An antibody Fv against Striga asiatica apoptosis inhibitor 5

The target was apoptosis inhibitor 5 from Striga asiatica, possibly a single domain of it. The site was mostly helical, with short loops, and mixed many acidic side chains with hydrophobic patches. All structures and effects on binding described here came from computational prediction, and none was measured in a laboratory.

Target sequence: MAGSHASEAYLARLHASAFGKAVGSAQMIPKFFKHFPELSEQALDQHISLCEDEELGVLVQAIRGLPLFCKDTPEHLVKIVDILGQLLIAGDIVERDAVHKALTTLLRQDVKSKF

Starting Fv: VH: QVQLVQSGAEVKKPGSSVKVSCKASGGSFRSYVYSWVRQAPGQGLEWMGGIIAVYGTANYAQKFQGRVTITADESTSTAYMELSSLRSEDTAVYYCARFKPLLGRARIRVWGKGTTVTVSS VL: QSVLTQPPSVSAAPGQKVTISCSGSSSYVNLSYLSWYQQLPGTAPKLLIYDRGFRASGIPDRFSGSKSGTSATLGITGLQTGDEADYYCGTLDRSRPYTLVFGGGTKLTVL

The two are predicted to dock like this:
């Protein structure tokens, strides 16, 4: 069977981090993550690279997207918390603000999942 | 655009020391590992050591242990590498580079332009 | 011995394709998180490819990266004379904290 057209499009988006597309990738990768479990390692790896981006706007958007990686796939929670913890300790004020918002989102997701 | 701005070229005598600076022009200084990589004429890239800026913890290649000191100054966003007991074999271009060590990975997006150190009598 | 092994040189004609290999033991490196750097004559290294073959910002798609078994491969198609450079693979040594390792470098000659 040929590969899924949606899966191929998502994979192409993982590779489209070049000029002017990185903010879009930071938004899109976590949004569709749950639909492509066969690409989960690649998607996480690329999104982590956006959390390391030298462009602050990309960096902040990427950090704020981290909770979506464990919203419906809780096996990633420990990794996401570890990343947020590293950024909370090491980041500057803008990065730490993004981390605080991401942690708040993550906590709200966890509370809702119990009910 | 983030840049790593290195100090200028140096000519040194054997037995002396050199201290090269690397100033970061953007991004959070504290969240990066600042690494020093040298390249002798016609040779490959050689890692010397690095420092995690937020912790001030340096790690050195065994070859340079005891001769190299790497430090970081968050107040000036500057990393330093000092190499002592210089020999002619230390003639090289010295690069600084940085990466975030998230989950034990290194993607060196930014390199300094290098500092040429020439050791001659 | 180098933790990462590269051929010392490769060559091909303009317009052709070339590949550069980089191999290392899984005890010391994770080839899925290996990066490729281009060093043009007289310049600092520049990131080309990282991780599982993701291109760095501004790198044209004729540069590609892949991994198979015990080696990673940098592919360059449509060779241009401006591609003549040294190419290094690099990653973290898994056995030591934040320790960078580089291959010995591959000189690409475009004939």
């Amino acid at each position: 069977m040929a590969g899924s057209h949606a899966s191929e499009a998502y994979l192409a988006r993982l590779h489209a981090s070049a000029f002017g597309k990185a903010v879009g990738s930071a938004q899109m990768i976590p949004k569709f993550f749950k639909h492509f479990p066969e690409l989960s390692e690649q998607a996480l790896d690329q999104h982590i690279s956006l959390c390391e981006d030298e462009e602050l706007g990309v960096l902040v958007q990427a950090i704020r997207g981290l909770p979506l990686f464990c919203k419906d796939t809780p096996e990633h929670l420990v990794k996401i918390v570890d990343i947020l913890g590293q950024l909370l300790i090491a980041g500057d004020i803008v990065e730490r603000d993004a981390v605080h918002k991401a942690l708040t989102t993550l906590l709200r997701q966890d509370v809702k999942s119990k009910f | 655009q983030v840049q790593l701005v290195q100090s200028g070229a140096e000519v040194k005598k054997p037995g002396s020391s050199v201290k090269v600076s690397c100033k970061a022009s953007g991004g959070s200084f504290r969240s990066y590992v600042y690494s020093w990589v040298r390249q002798a004429p016609g040779q490959g890239l050689e890692w010397m050591g690095g420092i995690i800026a937020v912790y001030g913890t340096a790690n050195y290649a065994q070859k340079f242990q005891g001769r190299v000191t790497i430090t970081a100054d968050e107040s000036t966003s500057t990393a330093y590498m000092e190499l002592s007991s210089l020999r002619s074999e230390d003639t090289a271009v010295y690069y600084c580079a940085r990466f975030k060590p998230l989950l034990g990975r290194a993607r060196i997006r930014v390199w300094g332009k290098g500092t040429t150190v020439t050791v001659s009598s | 011995q180098s933790v990462l092994t590269q051929p010392p040189s490769v060559s091909a004609a303009p317009g052709q394709k070339v590949t550069i290999s980089c191999s290392g033991s899984s005890s010391y490196v994770n080839l899925s998180y290996l990066s490729w750097y281009q060093q043009l004559p007289g310049t600092a290294p520049k990131l080309l490819i990282y991780d599982r073959g993701f291109r760095a910002s501004g790198i044209p798609d004729r540069f590609s990266g892949s991994k198979s078994g015990t080696s990673a491969t940098l592919g360059i198609t449509g060779l241009q004379t401006g591609d003549e450079a040294d190419y290094y693979c690099g990653t973290l040594d898994r056995s030591r904290p934040y320790t960078l390792v580089f291959g010995g470098g591959t000189k690409l000659t475009v004939l």

Binder residues are marked HC (heavy chain) or LC (light chain), and unmarked residues belong to the target. Numbering is sequential along each chain. Each mutant was built on and compared with the working design, the best one up to that point.

HC R98Y replaced a CDR-H3 arginine that formed a salt bridge with E54. The mutant was predicted to bind more weakly. The tyrosine hydrogen-bonded to E54 and HC R109 picked up a salt bridge there, but HC Y32 lost its hold on that glutamate. A neutral ring was probably a poor substitute for the positive charge.

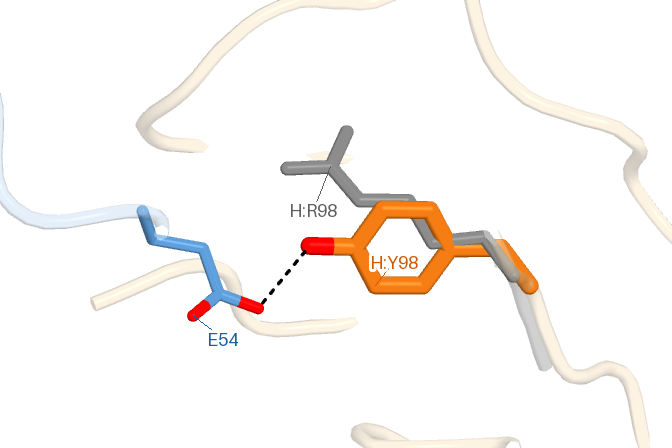
HC R98Y beside E54, with the old side chain in gray, the new one in orange and target residues in blue. The close-ups each come from a single predicted structure, whose polar contacts are dashed; the discussion ignores those that don't recur across predictions.

HC V54T and LC Y33S/F54W came next. The valine had packed on A90, the tyrosine had hydrogen-bonded to D45, and the CDR-L2 phenylalanine had lain against L14, H15, Q42, D45 and Q46. Predicted binding was weaker. The threonine bonded to the A90 backbone and the tryptophan to D45, while the short serine made no steady contact. The new bonds may not have repaid the lost packing.

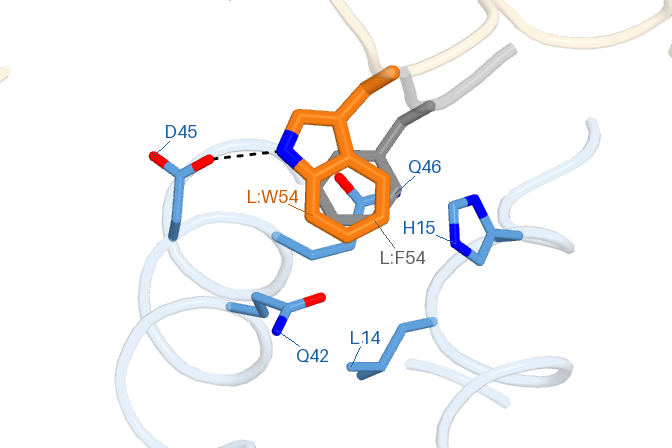
LC F54W with L14, H15, Q42, D45 and Q46.

HC S28D/R105G/R107Q changed a CDR-H1 serine resting on D92 and the CDR-H3 arginines paired with D45 and E52. The calculation disfavored it. The aspartate bonded to the G91 and D92 backbone but sat near E95, the glycine lost contact, and the glutamine bonded to S49 and E52. Removing positive charge while adding negative charge probably suited this acidic surface poorly.

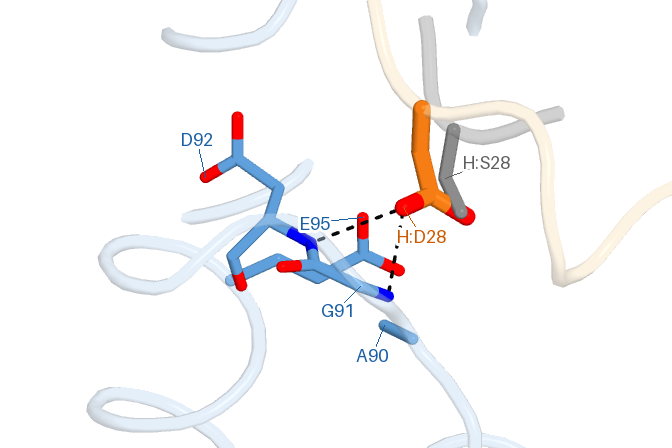
HC S28D near A90, G91, D92 and E95.

HC S28R/R107H with LC Y50S altered the same serine, the arginine on S49 and E52, and a framework tyrosine touching Q46 and S49. Predicted binding was about the same. HC R28 reached E54 with a salt bridge and a bond to its backbone, whereas HC H107 and LC S50 only grazed the target. Gains and losses may have cancelled.

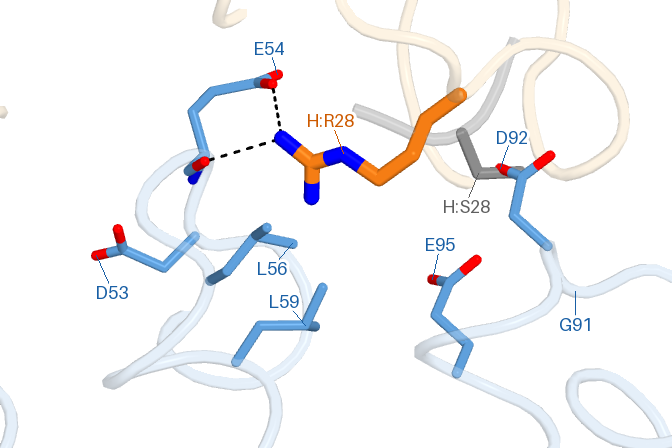
HC S28R with E54, D92 and neighboring target residues.

HC L102W was combined with LC D51G/G53H. The CDR-H3 leucine had nestled among I48, C51, E52, Q86 and L87, while the LC residues had only brushed D45 and H15. This mutant was expected to be a far weaker binder. It could not be placed reliably on the target, so no contacts explained the result, though tryptophan may have been too bulky for the leucine's niche.

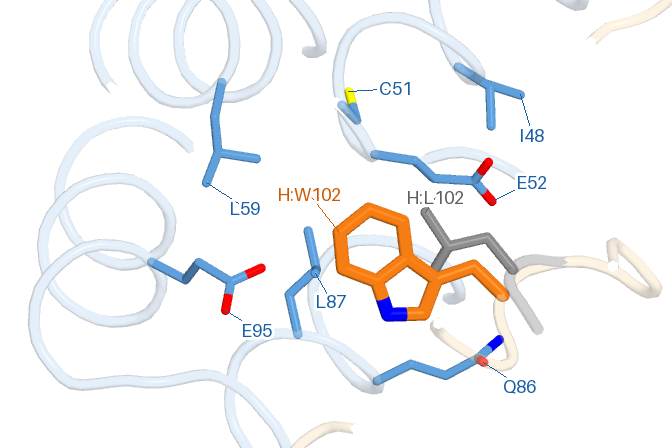
HC L102W with I48, C51, E52, Q86, L87 and nearby residues.

HC K100M with LC Y50I/F54H replaced a CDR-H3 lysine that paired with E95 and bonded to the C51 backbone, plus the two aromatics around Q46. The set was expected to hurt greatly. The methionine kept only packing on E52, the isoleucine hardly touched the target, and the histidine held only Q46. Lost charge pairing and lost aromatic packing were both plausible causes.

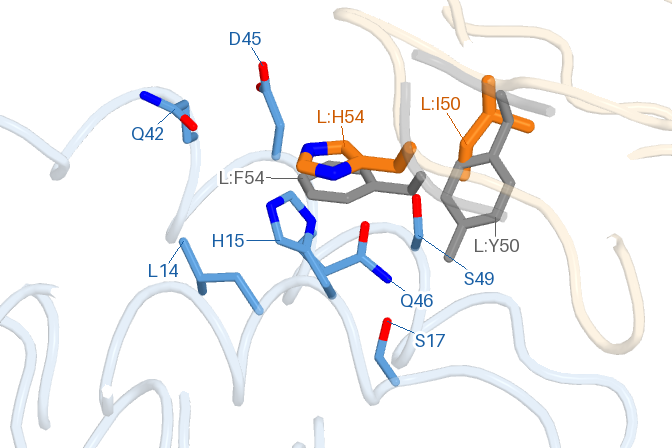
LC F54H and Y50I near L14, H15, Q42, D45, Q46 and S49.

HC Y32V/Y55F/L102T changed a CDR-H1 tyrosine bonded to E54, a CDR-H2 tyrosine on I89 and the central leucine. Predicted binding was much weaker, and no dependable arrangement of the complex emerged. A small, polar threonine might have filled the leucine's niche badly, but the loss of HC Y32 could also have mattered.

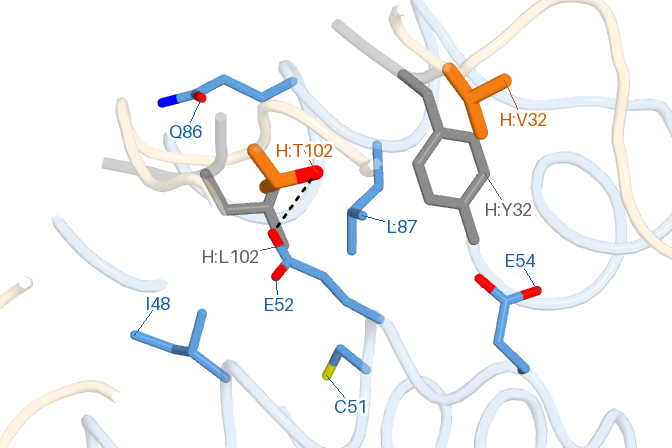
HC L102T and Y32V with I48, C51, E52, E54, Q86 and L87.

LC S57R lengthened a CDR-L2 serine that had only skimmed A18 and F19. It was predicted to bind more tightly and became the working design. The arginine formed salt bridges with D53 and E55, and HC R109 gained one with E52. A long, positive side chain evidently reached an acidic loop that serine could not.

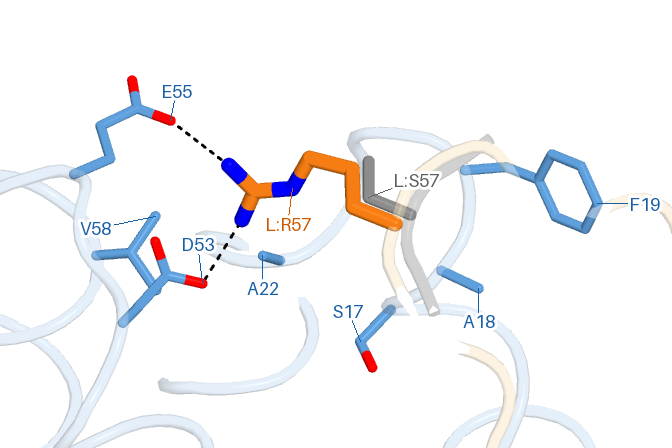
LC S57R near A18, F19, D53 and E55.

HC S28R/I52E with LC Y98N changed the serine, now only grazing G91, and two residues with no steady target contact. The calculation favored this mutant, and all three mutations were carried forward. HC R28 bonded to the E54 backbone and packed on L59 and D92, while the other two stayed off the target. The arginine was the likeliest contributor, although it was never tested alone.

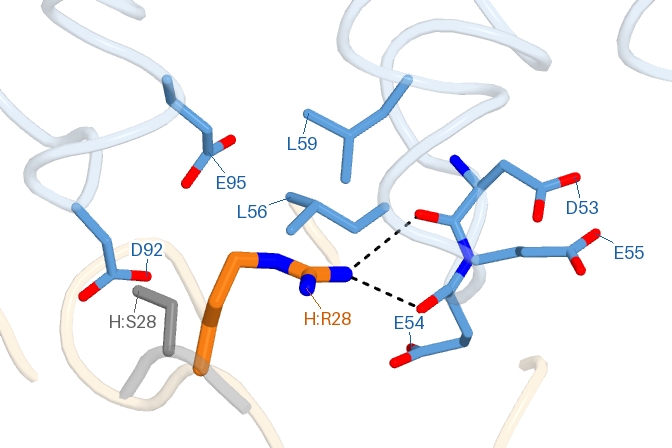
HC S28R with E54, L59, D92 and their neighbors.

HC Y55H swapped the tyrosine packed on I89 for a smaller ring. Predicted binding was essentially unchanged, and the working design stayed. The histidine scarcely reached I89, suggesting that this contact contributed little.

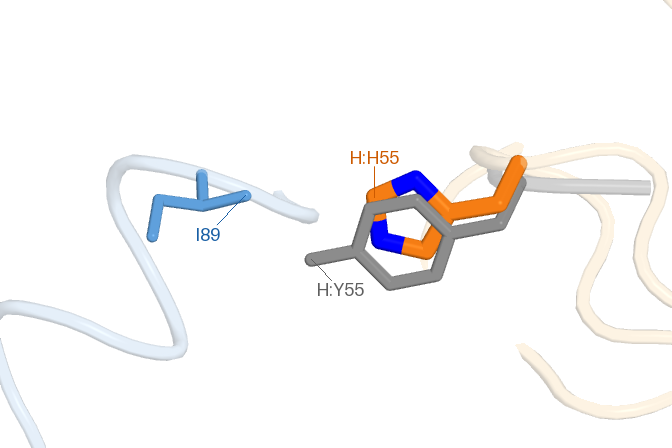
HC Y55H beside I89.

HC P101A/V110F with LC Y33V altered a CDR-H3 proline brushing Q86, a valine against E54 and the CDR-L1 tyrosine on D45. The set was expected to make little difference. The alanine and phenylalanine kept similar contacts, and LC V33 made no steady one. The tyrosine's bond to D45 therefore seemed dispensable here.

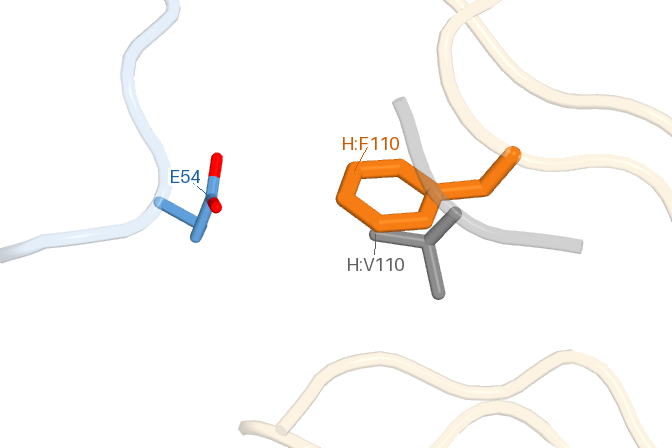
HC V110F beside E54.

HC Y32V with LC D51E/A56R changed residues that were only lightly touching E54, D45 and A18, respectively. It was predicted to bind far more weakly. The valine lost contact, LC E51 sat near the like-charged D45, and LC R56 paired with E54, while HC R28 and HC R98 lost their bonds to that residue. Charge repulsion and disruption around E54 probably outweighed the new salt bridge.

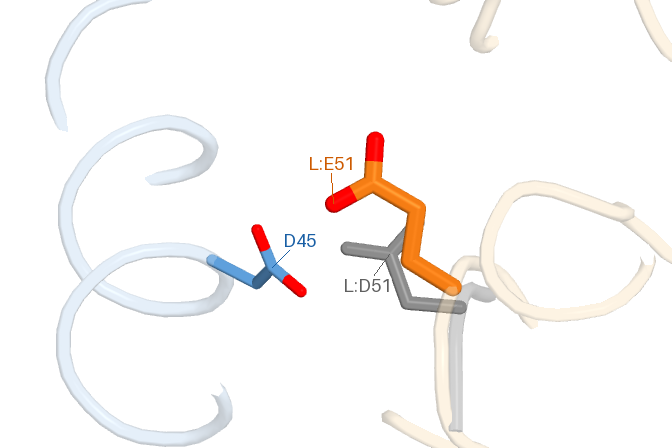
LC D51E near D45.

HC R105Y/R109W with LC F54N removed the arginines paired with D45 and E52 and the phenylalanine on L14, H15, Q42 and Q46. The result was expected to be a weaker binder. The new side chains hydrogen-bonded to D45, E52 and Q42, respectively, and the tyrosine also packed on D45 and I48. These neutral contacts apparently did not make up for the salt bridges and the phenylalanine's broad packing.

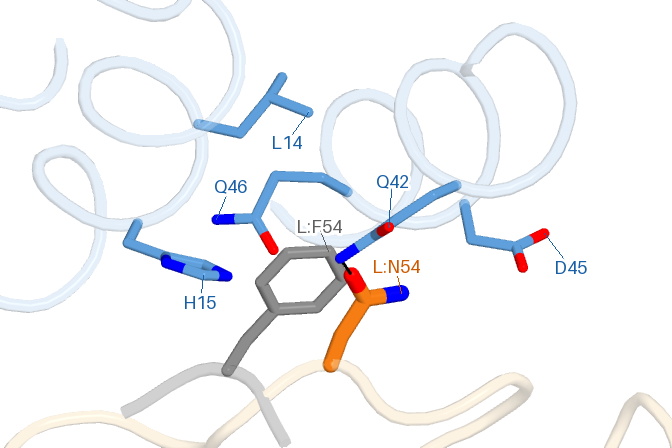
LC F54N with L14, H15, Q42, D45 and Q46.

HC R28F with LC Y50D/R55L replaced the arginine bonded to the E54 backbone, the tyrosine bonded to Q46 and S49, and an arginine skimming H15 and A18. The calculation strongly disfavored it. The phenylalanine packed on G91 and D92, the leucine on F19, and the aspartate only grazed S49. HC R105 also lost its salt bridge to D45. The shift toward negative charge may again have been costly.

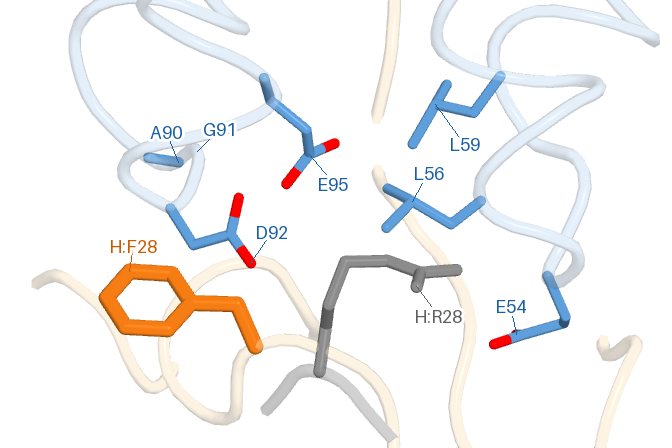
HC R28F near E54, L59, G91, D92 and E95.

LC Y28I changed a CDR-L1 residue with no steady target contact. Predicted binding stayed about level, and the mutation was not kept. The isoleucine was also away from the interface, which probably explained the lack of effect.

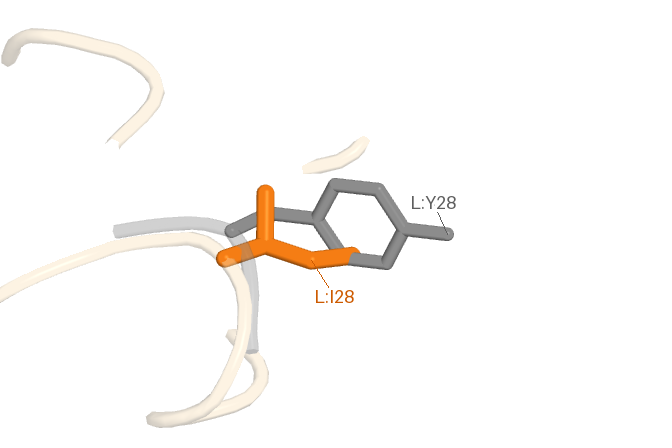
LC Y28I, with no target residue close enough to be drawn.

HC Y55H/R107N with LC Y50N changed the tyrosine on I89, the arginine paired with E52 and the tyrosine on Q46 and S49. Predicted binding was stronger, and this became the working design. The histidine left the target, HC N107 bonded to E52, and LC N50 bonded to S49. HC F29 and HC S31 gained bonds to D92, HC L102 reached I83, and HC R105 lost its pairing with D45. Compact amides may have let the Fv settle more closely. HC Y55H alone had changed little, but neither asparagine was tested separately.

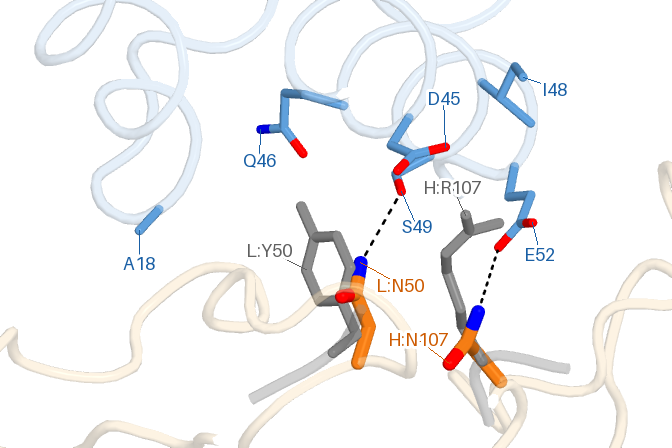
HC R107N and LC Y50N near D45, Q46, I48, S49 and E52.

HC G27A/V54D/V110A altered a glycine brushing D92 and the valines on A90 and E54. The mutant was expected to bind about as well, and it was not adopted. The alanines kept similar contacts and the aspartate drew back from A90, suggesting that these positions were tolerant.

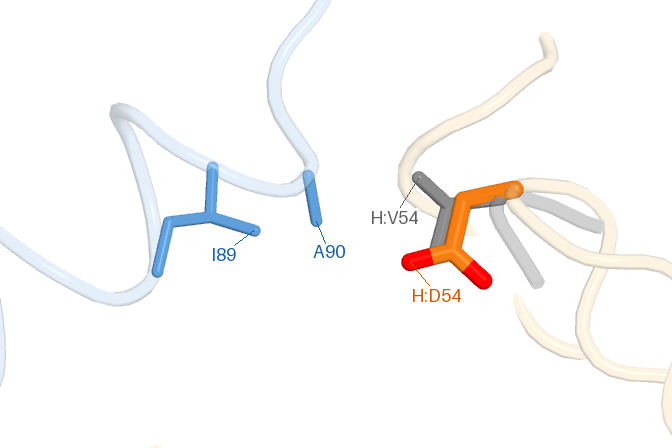
HC V54D near I89 and A90.

The best design overall carried HC S28R/I52E/Y55H/R107N and LC Y50N/S57R/Y98N. It was predicted to bind far more tightly than the starting Fv, with a confidently modelled interface.

Final Fv: VH: QVQLVQSGAEVKKPGSSVKVSCKASGGRFRSYVYSWVRQAPGQGLEWMGGIEAVHGTANYAQKFQGRVTITADESTSTAYMELSSLRSEDTAVYYCARFKPLLGRANIRVWGKGTTVTVSS VL: QSVLTQPPSVSAAPGQKVTISCSGSSSYVNLSYLSWYQQLPGTAPKLLINDRGFRARGIPDRFSGSKSGTSATLGITGLQTGDEADYYCGTLDRSRPNTLVFGGGTKLTVL

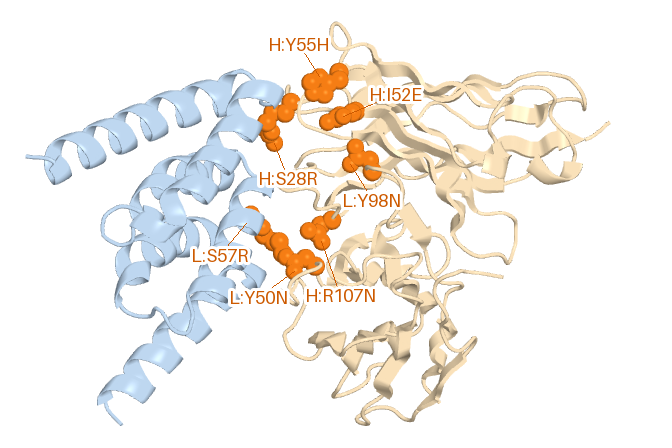
The final complex, with the target in pale blue, the binder in pale orange and the changed side chains as orange spheres.

Overall, the predictions favored long, positive side chains facing the acidic stretch from E52 to E55. Single mutations supported arginine at HC 98, against E54, and at LC 57, against D53 and E55. Support for HC R28, HC K100 (paired with E95), and HC R105 and HC R109 (finally paired with E52) came only from combined mutants. Positive charge was not needed everywhere, since the best design used asparagine at HC 107, as it did at LC 50.

The calculations also favored keeping HC L102 against I48, I83, Q86 and L87, LC F54 against L14, H15 and Q46, and HC Y32 beside E54. Every mutant that changed one of these was disfavored, though always with other mutations present. HC 55, HC 110 and LC 28 appeared tolerant. The changes to avoid, on these predictions, were stripping positive charges without a compensating fit, crowding the partners of E54, and bringing acidic side chains close to D45 or E95.